# Antibody Fv replacements against a helix-turn-helix regulator

Target, a helix-turn-helix transcriptional regulator from the Bacteroidota/Chlorobiota group: MNQPLYDADVCVMTRFSALVSGKWKPIILYLIENDINRFSLMLAHMPKVSRKVLTDQLKQLEADGLISREELKTKEPKIVVYSLTDKGVSLRKLLGNIIEWSLSFEGETFRELYNDFLNMMPSSAKSLPCMLEEDGVKV

Starting Fv: VH: EVQLVESGGGLVQPGGSLRLSCAASGFTFSDYEIHWVRQAPGKGLEWVGAIFPVNGRTNYADSVKGRFTISADTSKNTAYLQMNSLRAEDTAVYYCARLGGYENSIDFDYWGQGTLVTVSS VL: DIQMTQSPSSLSASVGDRVTITCRASQVIDDDLAWYQQKPGKAPKLLIYAADNLQSGVPSRFSGSGSGTDFTLTISSLQPEDFATYYCQQEDNGPFTFGQGTKVEIK

Co-folded model of the target and the binder:
Amino acid sequence: MNQPLYDADVCVMTRFSALVSGKWKPIILYLIENDINRFSLMLAHMPKVSRKVLTDQLKQLEADGLISREELKTKEPKIVVYSLTDKGVSLRKLLGNIIEWSLSFEGETFRELYNDFLNMMPSSAKSLPCMLEEDGVKV
Amino acid sequence: EVQLVESGGGLVQPGGSLRLSCAASGFTFSDYEIHWVRQAPGKGLEWVGAIFPVNGRTNYADSVKGRFTISADTSKNTAYLQMNSLRAEDTAVYYCARLGGYENSIDFDYWGQGTLVTVSS
Amino acid sequence: DIQMTQSPSSLSASVGDRVTITCRASQVIDDDLAWYQQKPGKAPKLLIYAADNLQSGVPSRFSGSGSGTDFTLTISSLQPEDFATYYCQQEDNGPFTFGQGTKVEIK
């Protein structure tokens, strides 16, 4: 008997892991929730992600039913906006709990950075850094 | 209507400096990327660099990195290209172009008319 | 860095001719390719985005095809206003790069 005890294709634990896999999907869900919901806006707030990777992540999130994509019709070239679905909103709430659990094992610096990220969402934040940059902290 | 208008081009000596402006209208300036693309006389198009006006992030081509600086003033809907240590090979028509709104954002949907920069003794 | 090679560099054609311009990428770029038209003294104008999507306001005689490394712009019936230089453009993992251009001239 050479088969595993579970079948990954039908296991809900494995399917959940696929929904949140990679380092960008949780960040994308938070950005969209906070009206950073167009490709170039997301890219501006994610300095280490490539255009190709962001495209692939958005396609996966849409295919998994976590976000919806709307093409706005104008005289200009098409403008695409993303929104969280009901499934996406519910997952984002669960991720909040997971992030708090993760932060309980990190130093106070990461908690401060996370709170700064949350507070910088579009209503207030053009003069503040959105993420820690590779070369250092920008204020 | 979407409009981009470049200004500030002219004749400058090698080693000199010049600042170009790209005045934008007809769209929410901070929602898009502003890119600079240049074209040397009789040559093709070359990407120079870009800015995300929403937070001021910039990127540059290797050929201009360290010499050119892109900035934006969102209160004026204007992007700027500061060119320092100019060389003869920087002689070109400089365009600003808008990019954004679609996945992967590779299409420059609106361009300015261009402004000529000539670097010569 | 991804190099874009257009072929031919120039061509002469008559009004009504079918014109085909090719663009080859040095690496696979999926569908991340745009086509621009540029007339003398004017800024480039976007024709085709994402390899085969016609930009709003562009005549239906223009079409794009291809994926991966080989892309084609086709003008099904050349009109007097189509005499211009055409550029392909990509972005993948690096700076945006353009083809060297294809000049379409009247015969």

The site combined target helices (including F39, S40, L41, L43, A44, R51, K52 and T55), strands (R69, V80, Y82) and loops (including R38, P47 and E76 to K78). Acidic binder residues faced its basic side chains, heavy CDR-H2 lay along target L41 to P47, and CDR-H3 reached the strands.

All structures and outcomes here were computed, and no affinity was measured. Each candidate was compared with the template, the best design up to that point. Binder residues are marked heavy or light and numbered sequentially along each chain, not by an antibody scheme.

## Heavy D31N

Carrying heavy D31N, the binder was predicted to bind like the template, which was kept. The CDR-H1 aspartate had rested against target R38 and formed a salt bridge with it. Neutral asparagine only grazed target R38, S40 and L41, so this charge pair appeared dispensable.

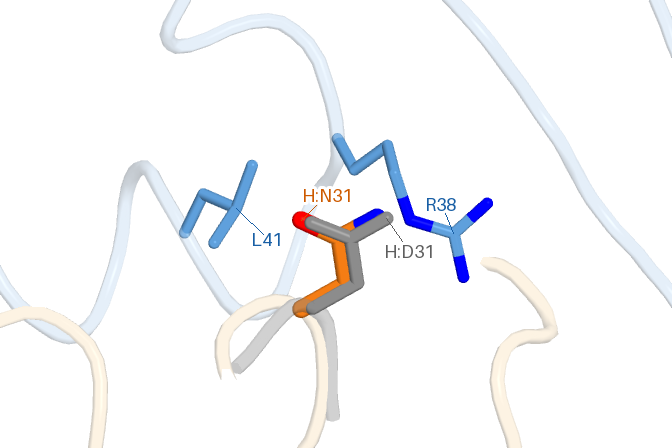
Heavy D31N beside target R38 and L41, with the old side chain in gray, the new one in orange and target residues in blue. The close-ups each come from a single predicted structure, whose polar contacts are dashed; the discussion ignores those that don't recur across predictions.

## Heavy G100W

Once heavy G100W was made, the predicted interaction was undermined, and the candidate was dropped. This CDR-H3 glycine had lightly brushed target S40. The tryptophan variant could not be placed reliably, so its contacts were unknown. The ring may have lacked room, or the loop may have needed glycine's flexibility.

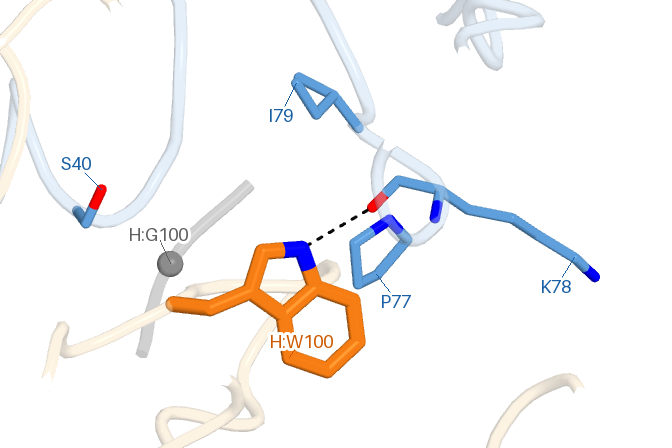
Heavy G100W with target S40, P77, K78 and I79.

## Heavy S105G

Heavy S105G counted as a loss for predicted binding and was not kept. The CDR-H3 serine had lain against target F39 and hydrogen-bonded to target S40. No dependable binding mode emerged with glycine, suggesting that the small polar side chain helped to seat the loop.

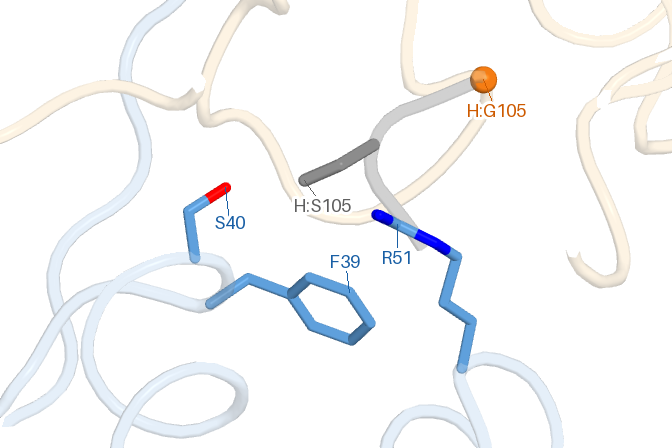
Heavy S105G laid onto the template's pose, with target F39, S40 and R51.

## Heavy E33Q

With heavy E33Q, the binder was expected to bind far worse, and the template stood. The CDR-H1 glutamate had formed a salt bridge with target R51 while touching and hydrogen-bonding to target S40. The glutamine variant had no trustworthy pose. Glutamine has nearly the same shape and can still hydrogen-bond, so the missing charge was the likely cause.

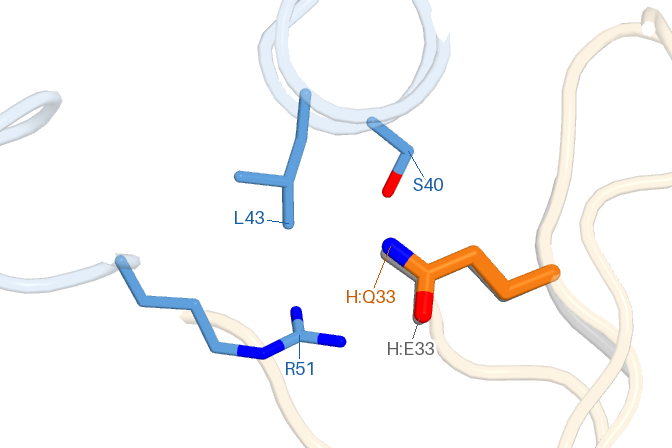
Heavy E33Q laid onto the template's pose, with target S40, L43 and R51.

## Heavy N104G

After heavy N104G, the modelled interaction was strengthened, and this candidate became the template. The CDR-H3 asparagine had packed against target T55, whereas glycine only skimmed target F39 and T55. Neighboring heavy E103 gained contact with target F39, and light E91 stopped packing against target R51. Removing the side chain may have let the loop settle closer to the aromatic ring.

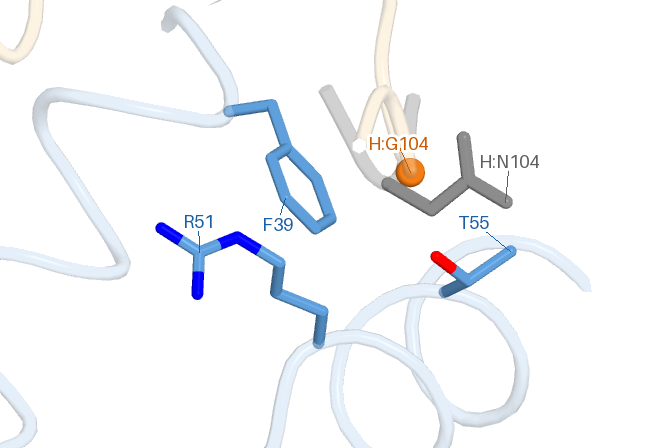
Heavy N104G with target F39, R51 and T55.

## Heavy E103P

Heavy E103P was a gain for predicted binding and was carried forward. This CDR-H3 glutamate had touched target F39 and paired with target R69. Proline gave up the salt bridge and nestled against target F39, V80 and Y82. Heavy Y32 also came to rest on target I79, and heavy Y102 on target K78. A compact nonpolar ring probably suited this hydrophobic patch better than a carboxylate, and may also have stiffened the loop.

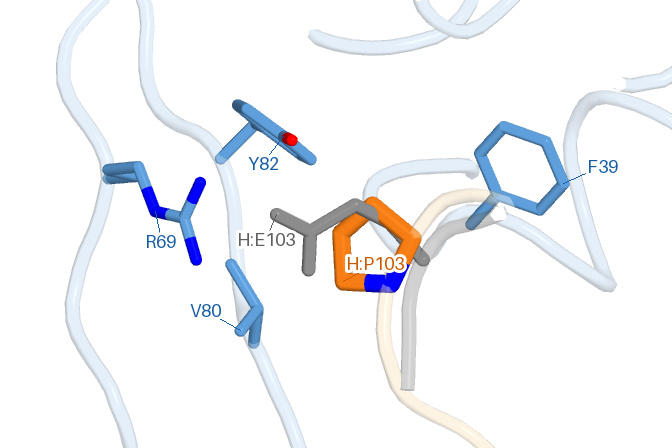
Heavy E103P with target F39, R69, V80 and Y82.

## Heavy Y32E, Y102L and D107E

Carrying heavy Y32E, Y102L and D107E together, the binder was predicted to bind better, and all three entered the template.

In CDR-H1, heavy Y32 had hydrogen-bonded to target E76 and leaned on I79, whereas glutamate formed a salt bridge with target R38. In CDR-H3, heavy Y102 had packed against target K78 and V80, with a hydrogen bond to R69 and a backbone one to K78. Leucine kept only the K78 packing. Heavy D107 had grazed target K78, and glutamate there had no persistent contact.

Elsewhere, heavy V2 met target P77, while heavy D31 gained packing on target L41 and a backbone hydrogen bond to S40. CDR-H1 may have become better seated, but no single replacement could be credited.

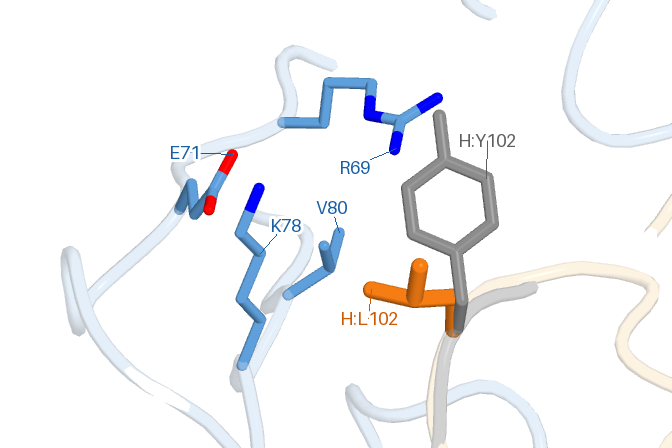
Heavy Y102L with target R69, E71, K78 and V80.

## Heavy S30N

Once heavy S30N was made, the predicted interaction stayed about the same, and serine was retained. Both side chains made only glancing contact with target L41, consistent with a CDR-H1 position at the rim of the interface.

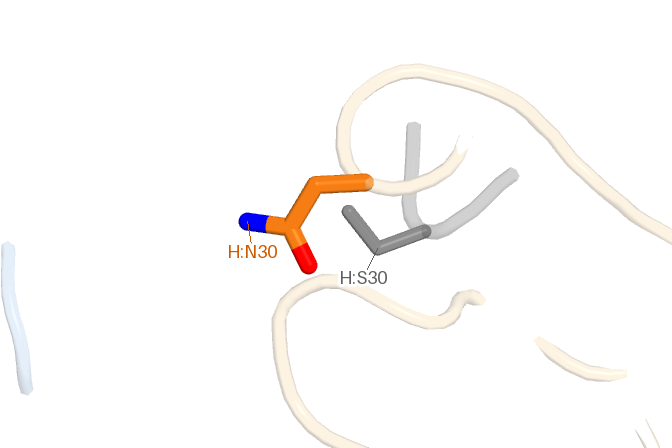
Heavy S30N, with no target residue close enough to be drawn.

## Heavy R98K, L99P and L102F

Together, heavy R98K, L99P and L102F amounted to a loss for modelled binding, and none was kept. Among these CDR-H3 residues, heavy K98 lay on target P77 as arginine had, heavy P99 lost leucine's faint contact with target R51, and heavy F102 merely brushed target K78, where leucine had packed.

Heavy F27 gained contact with target P77, and heavy E33 regained its packing and hydrogen bond with target S40. However, heavy D31 lost its hold on target S40 and L41. The loops seemed to have shifted, although the responsible replacement was not isolated.

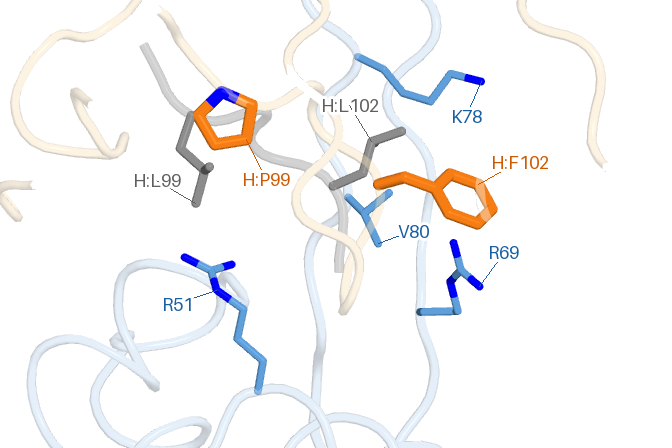
Heavy L102F and L99P with target R51, R69, K78 and V80.

## Heavy G104L

With heavy G104L, the binder was expected to bind far worse, so glycine stayed. Where glycine had skimmed target F39 and T55, leucine packed against T55, and light E91 again packed against target R51. Heavy P103 lost target F39, and heavy D31 lost its backbone hydrogen bond to target S40. The pattern resembled that of the original asparagine, suggesting that a side chain resting on T55 held the loop away from F39.

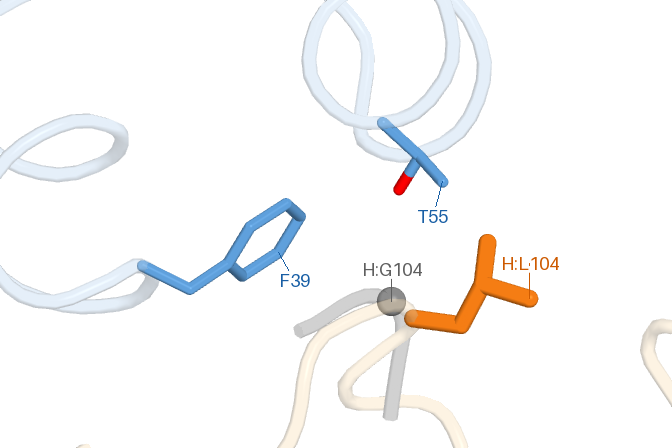
Heavy G104L with target F39 and T55.

## Light S56H

Light S56H left the computed interaction essentially as it was and was not adopted. Serine and histidine at this CDR-L2 position both rested against target E76, and the larger ring found no additional partner.

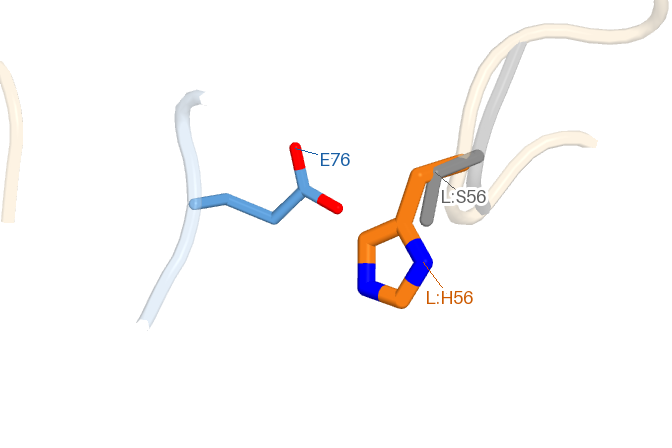
Light S56H with target E76.

## Heavy S30Y

Heavy S30Y made little difference to predicted binding, and the template was unchanged. Like serine and asparagine, tyrosine only grazed target L41. Even an aromatic side chain apparently found little to engage from this position.

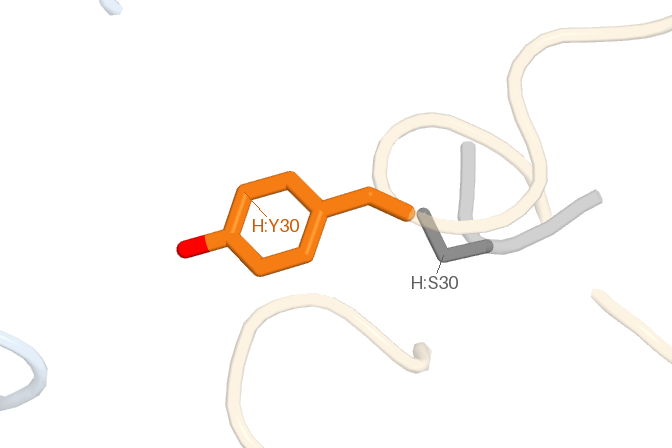
Heavy S30Y, with no target residue close enough to be drawn.

## Heavy G104D

Carrying heavy G104D, the binder was predicted to bind worse and was set aside. Aspartate kept glycine's light touch on target T55 but not on F39, and heavy D31 again lost its backbone hydrogen bond to target S40. Amide, aliphatic and acidic side chains had all fared worse than glycine here, which pointed to a need for space or backbone freedom.

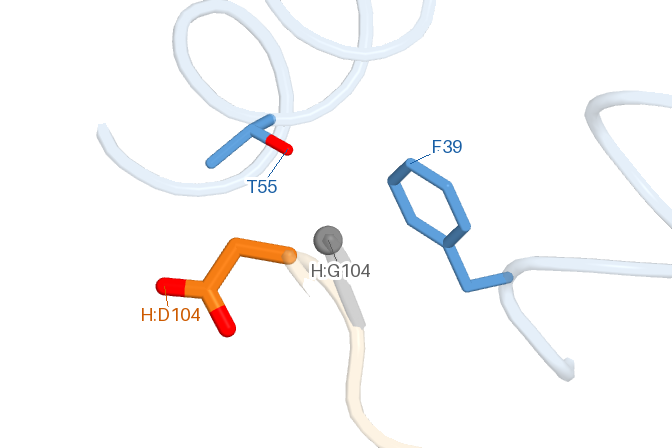
Heavy G104D with target F39 and T55.

## Heavy R57Y, heavy L102F and light F96I

Once heavy R57Y, heavy L102F and light F96I were made, the predicted interaction was severely undermined, and the candidate was discarded. Heavy R57 in CDR-H2 had hydrogen-bonded to the backbone of target L43 and lain against P47. Heavy L102 had packed on target K78, and light F96 in CDR-L3 had brushed target R51.

The variant could not be positioned with confidence, so contacts could not explain the result. Losing the arginine's hydrogen bond was one possibility. Heavy L102F appeared in both this and an earlier losing combination, but was never tested alone.

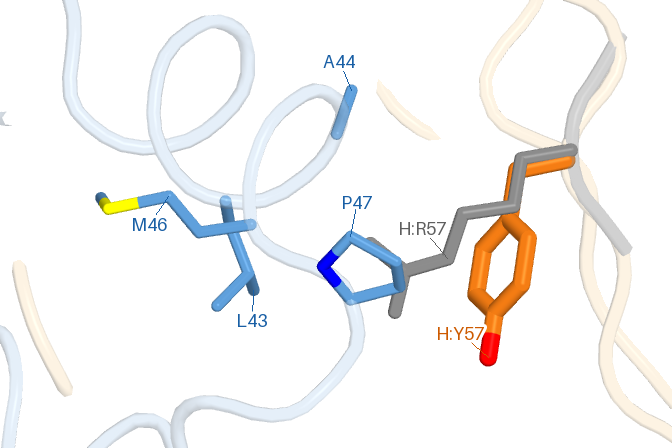
Heavy R57Y with target L43, A44, M46 and P47.

## Final design

The best design overall carried heavy Y32E, Y102L, E103P, N104G and D107E. It was predicted to bind far better than the starting Fv, with a moderately confident interface.

Final Fv: VH: EVQLVESGGGLVQPGGSLRLSCAASGFTFSDEEIHWVRQAPGKGLEWVGAIFPVNGRTNYADSVKGRFTISADTSKNTAYLQMNSLRAEDTAVYYCARLGGLPGSIEFDYWGQGTLVTVSS VL: DIQMTQSPSSLSASVGDRVTITCRASQVIDDDLAWYQQKPGKAPKLLIYAADNLQSGVPSRFSGSGSGTDFTLTISSLQPEDFATYYCQQEDNGPFTFGQGTKVEIK

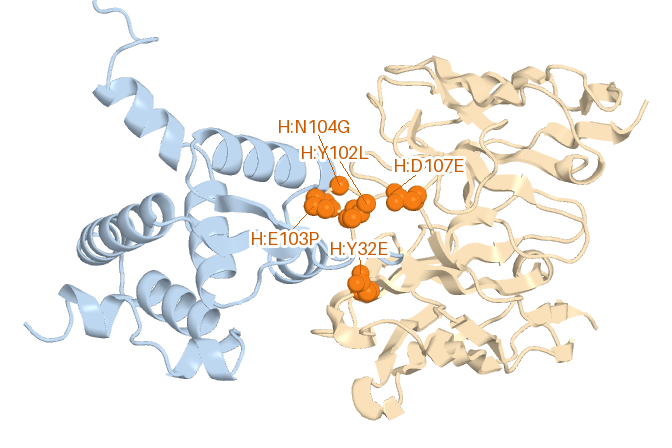
The whole final complex, with the target in pale blue, the binder in pale orange and side chains that differ from the start as orange spheres.

## What the predictions favored

The predictions favored acidic partners for the target's basic helical face, most clearly heavy E33 opposite target R51, which also paired with light E91. Light D30, D32 and D92 met target K52, although they were never varied. Heavy D31 and E32 paired with target R38, but the D31 charge had been dispensable in the starting design.

In CDR-H3, the models preferred a compact nonpolar residue, heavy P103, on target F39, V80 and Y82, even at the cost of the salt bridge to R69. They also favored glycine at heavy 100 and 104 and the small hydroxyl of heavy S105. In CDR-H2, heavy F52 and V54 supplied nonpolar packing along target L41 to H45, while heavy N55 and R57 hydrogen-bonded to the target backbone. None of these CDR-H2 residues was tested alone.

The changes to avoid, by these predictions, were neutralizing heavy E33, adding a side chain at heavy 104, putting bulk at heavy 100 and removing the side chain of heavy S105. Heavy 30 and light 56 tolerated the replacements tried but gained nothing from them.